# Mutating a minibinder against a DsbA family protein

The target was a DsbA family protein from Alphaproteobacteria.

Target sequence: MTIVEFFDPSCEACRAFYPLVKQMMTQTGNDVRLVLRYTVFHEGSDDAVRILEAARKQNLFEPVLEAILEQQPVWADHGRPDLEKAWQIAAMAGLDVEQGKKDAASPAIDNILAQDMADVQANNVKQTPTFFVNEKPLTEFSPQGLFTLVKAEIDASKAGS

Starting binder sequence: NEDELVDGIPKKKLRKILEEIIEFMISEETLRKFGLIRKGETIDETKERLRKEYKEFYKDLKF

Co-folded model of the target and the binder:
Amino acid sequence: MTIVEFFDPSCEACRAFYPLVKQMMTQTGNDVRLVLRYTVFHEGSDDAVRILEAARKQNLFEPVLEAILEQQPVWADHGRPDLEKAWQIAAMAGLDVEQGKKDAASPAIDNILAQDMADVQANNVKQTPTFFVNEKPLTEFSPQGLFTLVKAEIDASKAGS
Amino acid sequence: NEDELVDGIPKKKLRKILEEIIEFMISEETLRKFGLIRKGETIDETKERLRKEYKEFYKDLKF
């Protein structure tokens, strides 16, 4: 089963939810996958996405994402992001920054951002984070609401196949 | 302004959600499922230690 999270790397609520989402995935023994959809609501978030996509190419997406969110207060000053610090945070998580900056310039990332923002509009996403679990929108926006929906979808998948 | 939206969510609601996140993460059920109860601590001692750690982790949130 799949959790889809529309998130913005600069979003403080996204940072707040990340440890919870990670624990839920661990509790379910890898039967749950997380699909992240970029939702660029803040200046500099598109550049942070480029760091994350560079990290994906180096097989470091998760450790760089965790570091970027954990150290969000250091780089994500609302209105004046410090992207050189974001790169340094990624480097501390293991990213080759020289290669990463070259990869971050890729036009392929423009297509990813455009597609994800089209999905934001198609799903009427008005806030970050926004969660869907097996295409069902989370309506009770709380830790318990997310857990209940995830558990229900796991139970349904076991009953149906 | 408590009605101010942060990424589409009212500030007051985000503060409540943050408290709920921390209490969910340190609940006895969660601590047992993840094996987070430190050897030599009671559940209450583990909860208090982790609550302090999460509050430090979240201290710079602006809501």

All structures and binding effects described here were computed by a predictive model, and none was measured at the bench.

## 1. F to K at position 57

Changing F to K at position 57, in the binder's third helix, improved the modelled interface. F57 had rested against target E70 and made a backbone hydrogen bond to target R15, and K57 kept only the hydrogen bond. Nearby, binder D60 gained a salt bridge with R15, while binder Y58 lost its hydrogen bond to the backbone of target A16. A flexible, charged side chain may have suited this polar patch better than an aromatic ring. This candidate became the incumbent.

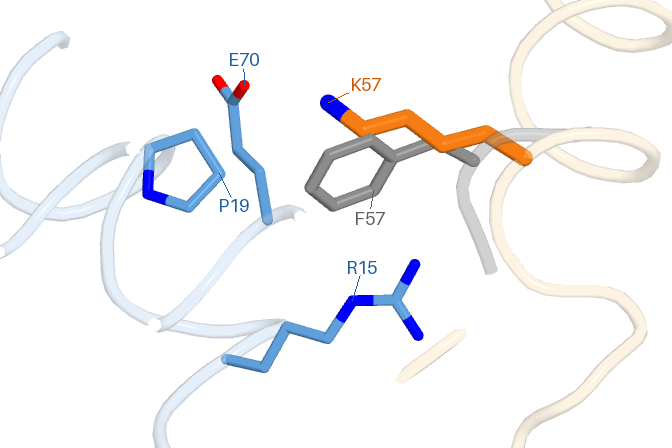
F to K at position 57, with the old side chain in gray, the new one in orange and target R15, P19 and E70 in blue. Only one of the repeated predictions is pictured each time, with dashes for its possible hydrogen bonds; only those that persist from model to model count as bonds in the text.

## 2. M to F at position 25

The calculation strongly disfavored M to F at position 25. From the first helix, M25 had nestled against target P19, L20 and Q23, but the mutant could not be placed on the target with confidence. Methionine can bend to follow a surface, and a rigid ring may have fitted less easily.

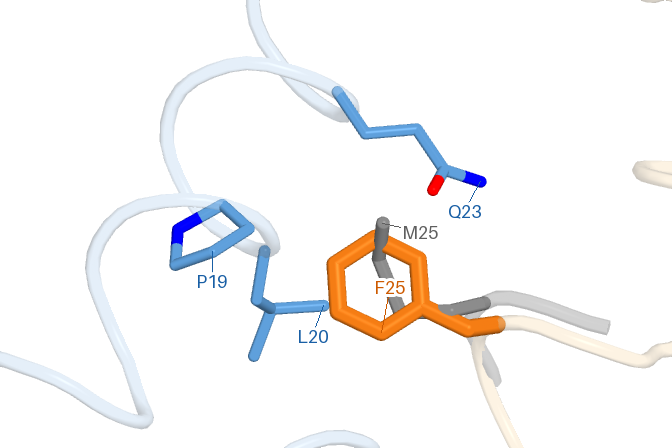
M to F at position 25, beside target P19, L20 and Q23.

## 3. D to V at position 7 and K to S at position 33

With D to V at position 7 and K to S at position 33, predicted affinity fell sharply. Binder D7, in a loop, had touched target C11 and H42, hydrogen bonded to H42 and paired its backbone with that of target T128. Binder K33, in the second helix, had leaned on target Q27. No reliable binding arrangement emerged for the candidate, and the loss could not be assigned to either mutation alone.

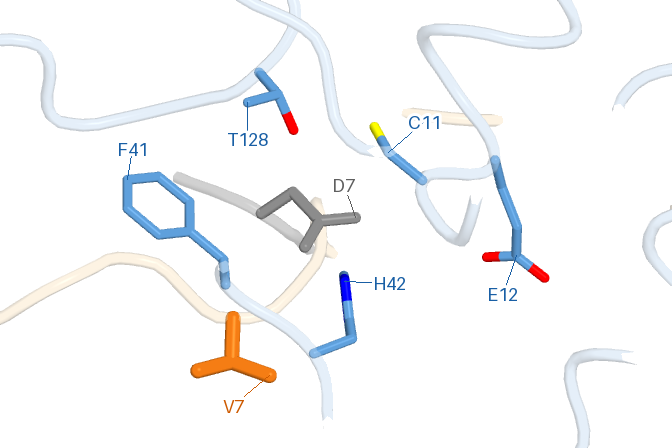
D to V at position 7, with target C11, E12, F41, H42 and T128.

## 4. M to F at position 25 and F to L at position 63

The candidate combining M to F at position 25 with F to L at position 63 ranked far lower than the incumbent. Here F25 did reach target P19, L20 and Q23, as methionine had. In the binder's tail, L63 gave up the contact F63 had made with target E12, and binder K62 also stopped packing there. Because F25 alone had already been strongly disfavored, the cost of the tail mutation remained unclear.

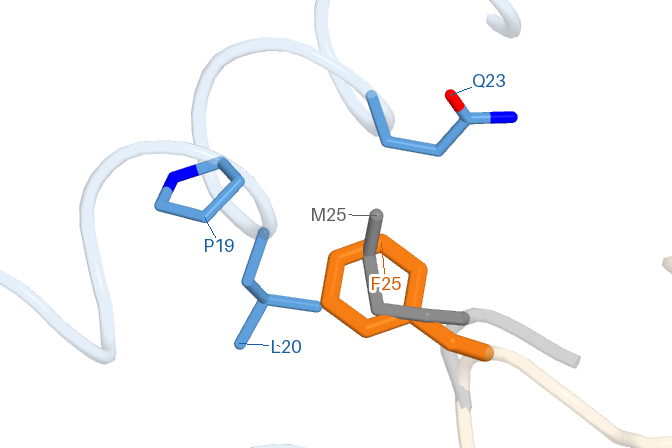
M to F at position 25 in the double mutant, near target P19, L20 and Q23.

## 5. T to S at position 30

T to S at position 30, in the second helix, was predicted to strengthen binding. Threonine had simply lain against target Q23, whereas serine formed a hydrogen bond with it. Both carry a hydroxyl, so removing the methyl group may have freed that hydroxyl to turn toward the glutamine amide. S30 joined K57 in the incumbent.

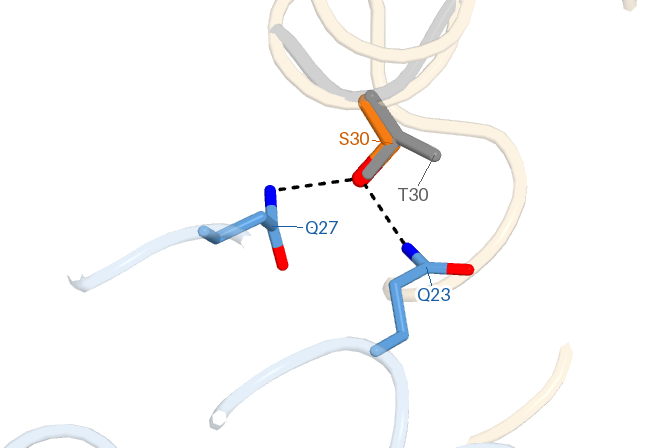
T to S at position 30, with target Q23 and Q27.

## 6. L to I at position 31

The ranking hardly moved with L to I at position 31. Neither side chain made a consistent target contact from this spot in the second helix. Binder F24 lost its packing against target P143 at no evident cost, and the incumbent stayed.

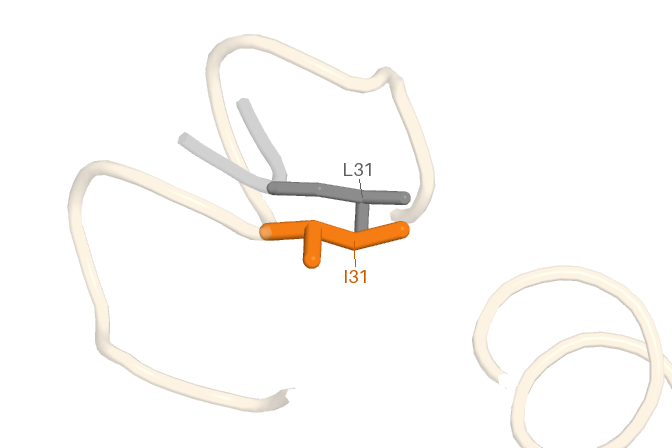
L to I at position 31, with no target residue near enough to show.

## 7. E to L at position 29

Predicted affinity was essentially unchanged by E to L at position 29, also in the second helix. E29 had only grazed target Q27, and leucine found no lasting partner. The added hydrophobic surface apparently had nothing to bury itself against, and the mutation was not kept.

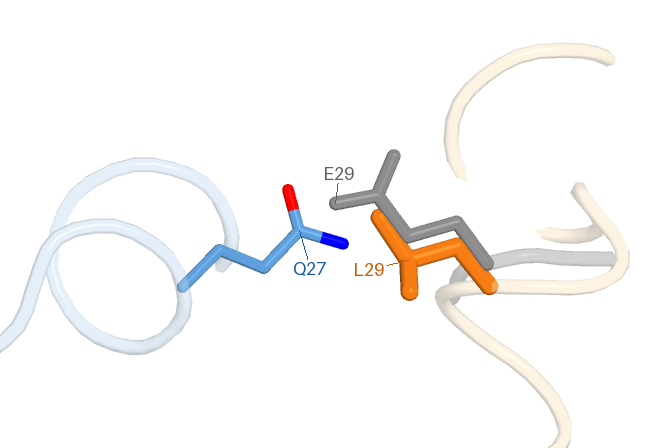
E to L at position 29, near target Q27.

## 8. F to M at position 24

F to M at position 24 ranked about level with the incumbent. In the first helix, F24 had covered target L20, M24, P143 and F147. Methionine lost target M24, kept the others and added target Q144. Binder I17 also reached P143, and binder E20 packed against Q144 and hydrogen bonded to its backbone. These gains may have offset the loss of the ring, but the incumbent retained phenylalanine.

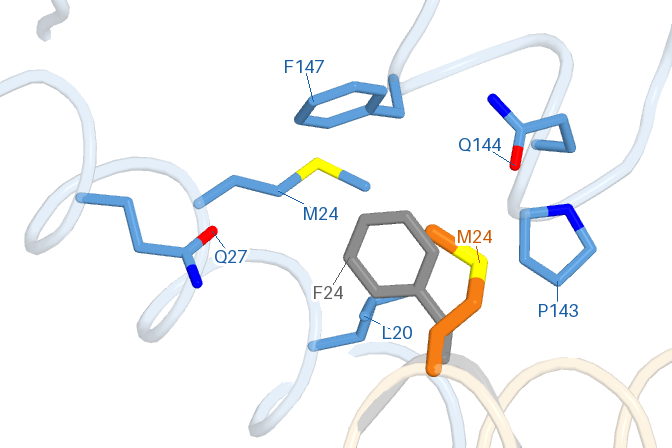
F to M at position 24, among target L20, M24, Q27, P143, Q144 and F147.

## 9. I to L at position 21

The modelled interface deteriorated greatly with I to L at position 21, in the first helix. Both isomers touched target A16, F17, L20 and P143, although binder F24 lost contact with target M24. That difference hardly explained so large a drop. Isoleucine branches closer to the backbone than leucine does, and its exact shape may have helped seat the helix on this hydrophobic patch.

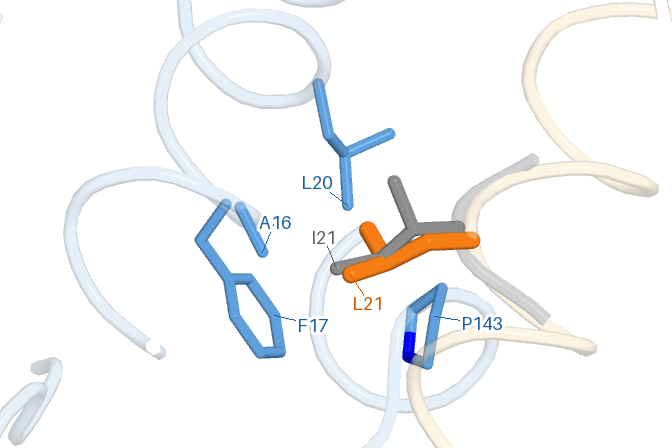
I to L at position 21, against target A16, F17, L20 and P143.

## 10. I to S at position 9

I to S at position 9 was predicted to weaken binding severely. I9 had extended from the loop before the first helix to target Q127 and F141, and with serine the binder's placement became uncertain. A small polar side chain probably could not replace a hydrophobic anchor against the ring of F141.

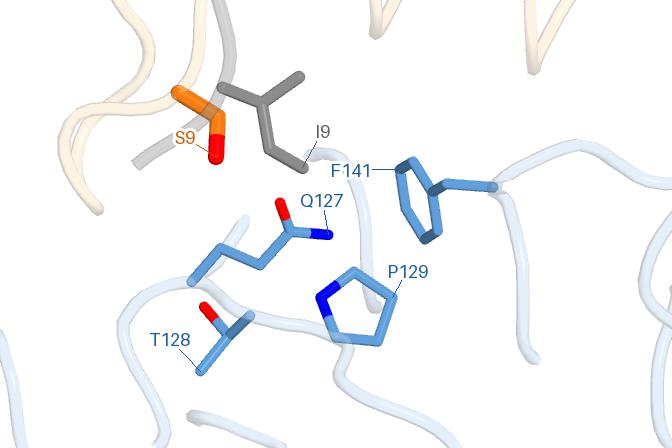
I to S at position 9, overlaid on the earlier design's pose, with target Q127, T128, P129 and F141.

## 11. D to H at position 7

Predicted affinity fell with D to H at position 7. Histidine preserved the packing on target C11 and H42 and the backbone pairing with target T128, and it removed a negative charge close to target D8. However, the hydrogen bond to H42 disappeared, as did the packing of binder K62 on target E12. Aspartate's hydrogen bond may have been worth more than relief from the charge repulsion.

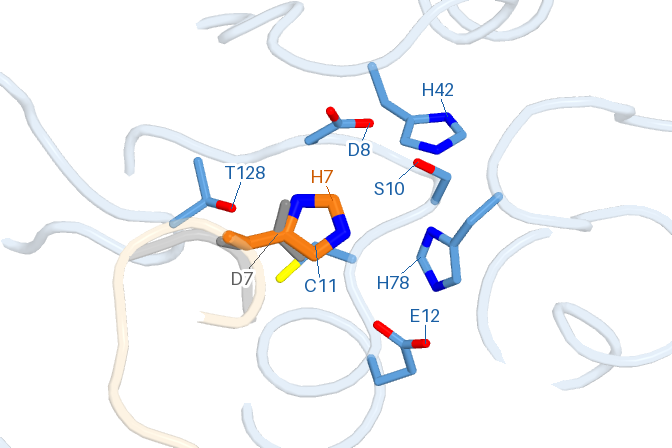
D to H at position 7, with target residues including D8, C11, H42 and T128.

## 12. K to W at position 13

The calculation disfavored K to W at position 13, in the first helix. Lysine had just brushed target F141, and tryptophan held no stable contact with the target. The large ring presumably could not reach its aromatic neighbor at a useful angle, leaving nothing to compensate for the loss of a well-solvated, helix-friendly residue.

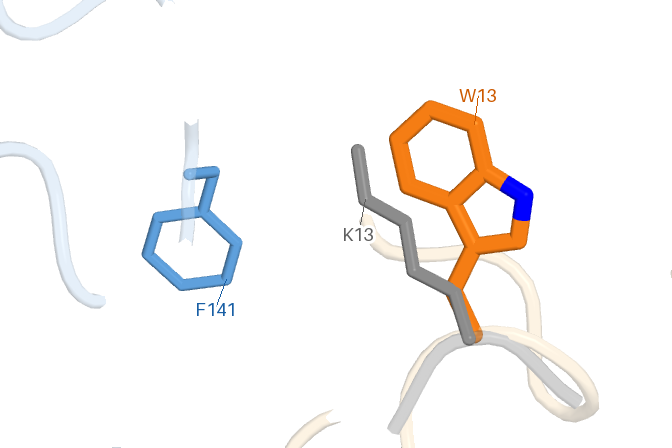
K to W at position 13, near target F141.

## 13. K to R at position 13 and F to L at position 34

Together, K to R at position 13 and F to L at position 34 raised predicted affinity. R13 replaced lysine's glancing contact with a hydrogen bond to the backbone of target F141. In the second helix, L34 lay against target Q23, T26 and Q27 as phenylalanine had, while binder S30 lost its hydrogen bond to Q23. Arginine's longer reach and extra hydrogen bond donors offered a plausible explanation, but neither mutation was tested alone. Both passed into the new incumbent.

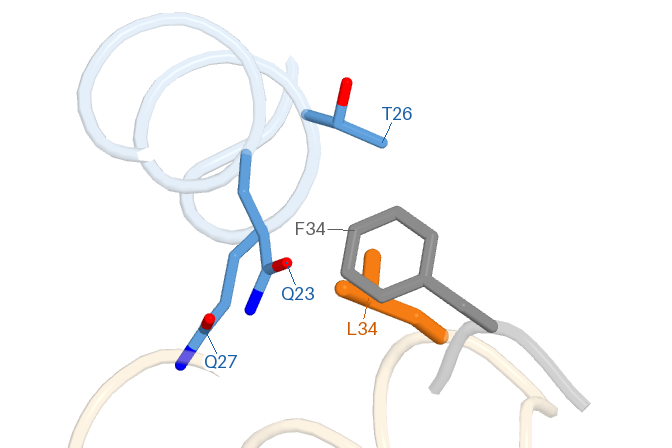
F to L at position 34, beside target Q23, T26 and Q27.

## 14. K to R at position 55

K to R at position 55 made no appreciable difference to the ranking. Neither residue engaged the target steadily from this site in the third helix. A salt bridge appeared between binder K57 and target E70, but the candidate did not displace the incumbent.

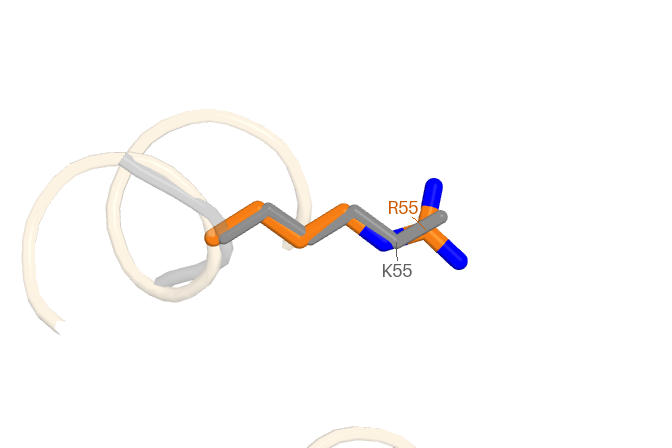
K to R at position 55, with no target residue close enough to draw.

## 15. L to Y at position 14

The candidate with L to Y at position 14, in the first helix, ranked lower. L14 had scarcely reached target A13, whereas tyrosine packed on target E12 and A13 and hydrogen bonded to the A13 backbone. Binder K57 also gained a salt bridge with target E70. These added contacts did not explain the decline, though accommodating the bulkier ring may have carried a cost.

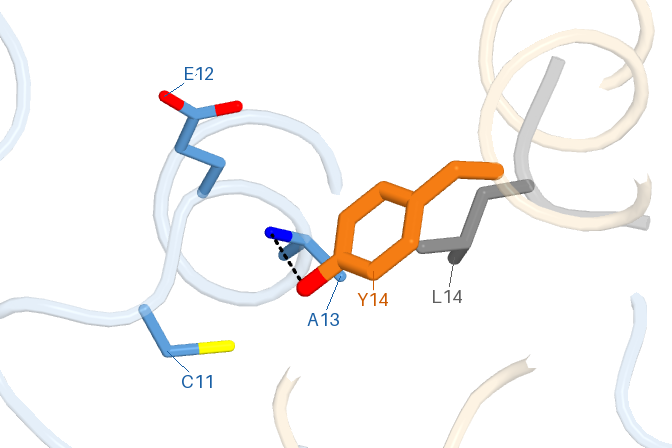
L to Y at position 14, with target C11, E12 and A13.

## 16. L to I at position 31

Tried on the updated incumbent, L to I at position 31 was again roughly neutral in the calculation. The position lacked a persistent target contact with either residue. Binder S30 regained its hydrogen bond to target Q23, suggesting that this bond did not by itself guarantee a higher rank. L31 stayed.

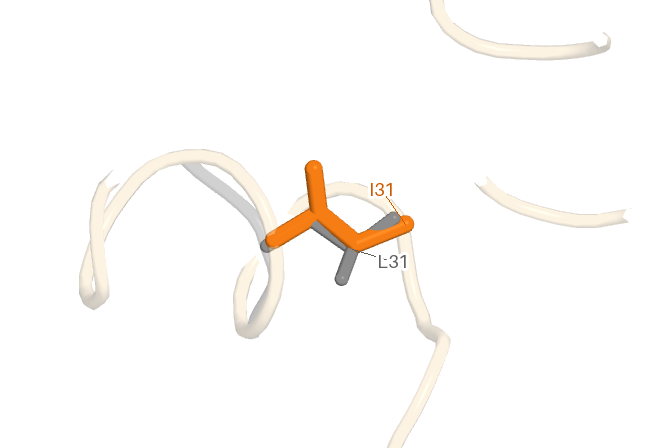
L to I at position 31, with no target residue within drawing range.

## 17. K to R at position 11 and I to L at position 17

Predicted binding held about steady with K to R at position 11 and I to L at position 17, both in the first helix. Position 11 had no regular target partner before or after, and L17 sat against target F17 and F141 as isoleucine had. This site seemed more tolerant of a shifted branch than binder position 21. Neither mutation was carried forward.

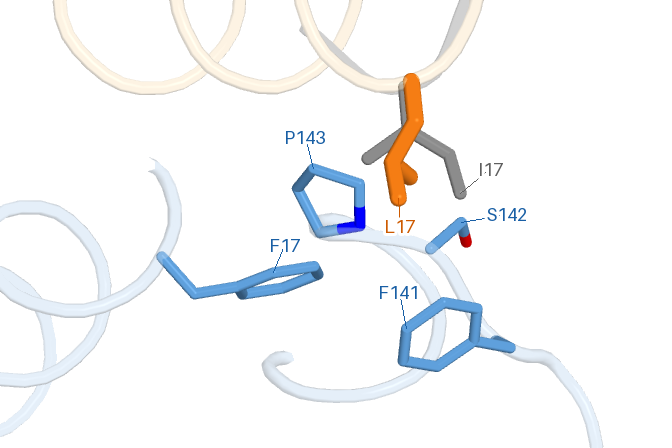
I to L at position 17, with target F17, F141, S142 and P143.

## 18. K to R at position 11

On its own, K to R at position 11 left the ranking much as it was. Arginine, like lysine, formed no sustained target contact, although binder L61 picked up packing on target R15. The result suggested that the preceding pair had not hidden opposing effects. The incumbent kept K11.

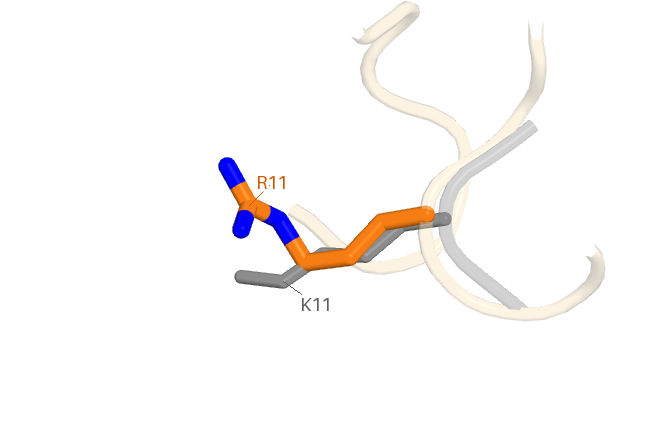
K to R at position 11, with no target residue near enough to appear.

## 19. I to L at position 9

With I to L at position 9, the modelled interface deteriorated. Leucine still met target Q127 and F141, and binder K57 gained a salt bridge with target E70, so the contacts gave no clear reason. Taken with the larger loss for serine, this suggested that the loop site depended on both hydrophobic bulk and isoleucine's particular shape.

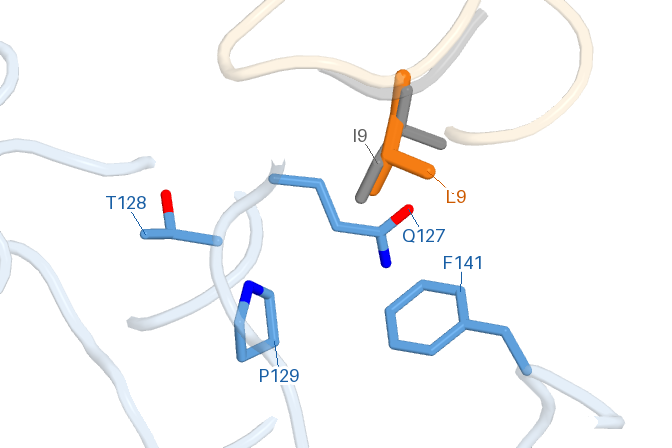
I to L at position 9, beside target Q127, T128, P129 and F141.

## The final design and what the predictions favored

The best design was candidate 13, which ranked far higher than the start. It carried K to R at position 13, T to S at position 30, F to L at position 34 and F to K at position 57.

Final binder sequence: NEDELVDGIPKKRLRKILEEIIEFMISEESLRKLGLIRKGETIDETKERLRKEYKEKYKDLKF

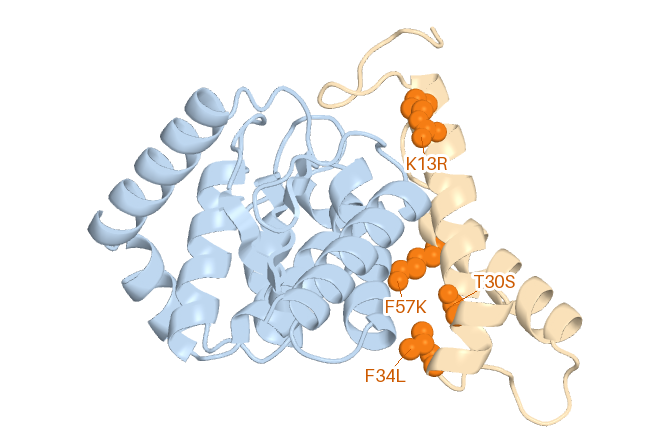
The final complex, with the target in pale blue, the binder in pale orange and side chains that differ from the start as orange spheres.

The predictions favored a closely fitted hydrophobic face, with binder I17, I21, F24 and M25 covering the target surface around F17, L20, F141, P143 and F147. Leucine at 17 and methionine at 24 were tolerated, while position 21 preferred isoleucine and position 25 flexible methionine. In the binder's preceding loop, the preferred residues were D7, bonded to target H42 and T128, and I9, set against target Q127 and F141.

Around that face, the favored contacts were largely polar. In the final model, binder R13 bonded to the backbone of target F141, and binder S30 to target Q27, beside the packing of binder L34. Binder K57 and D60 engaged target R15, while the binder's tail lay on target E12, with its K62 forming a salt bridge to target D77.

The calculations argued against aromatic replacements at binder positions 13, 14 and 25, histidine at 7, serine at 9, and leucine at 9 or 21. Mutations away from the interface brought no clear predicted gain, and extra contacts alone did not reliably lift a design.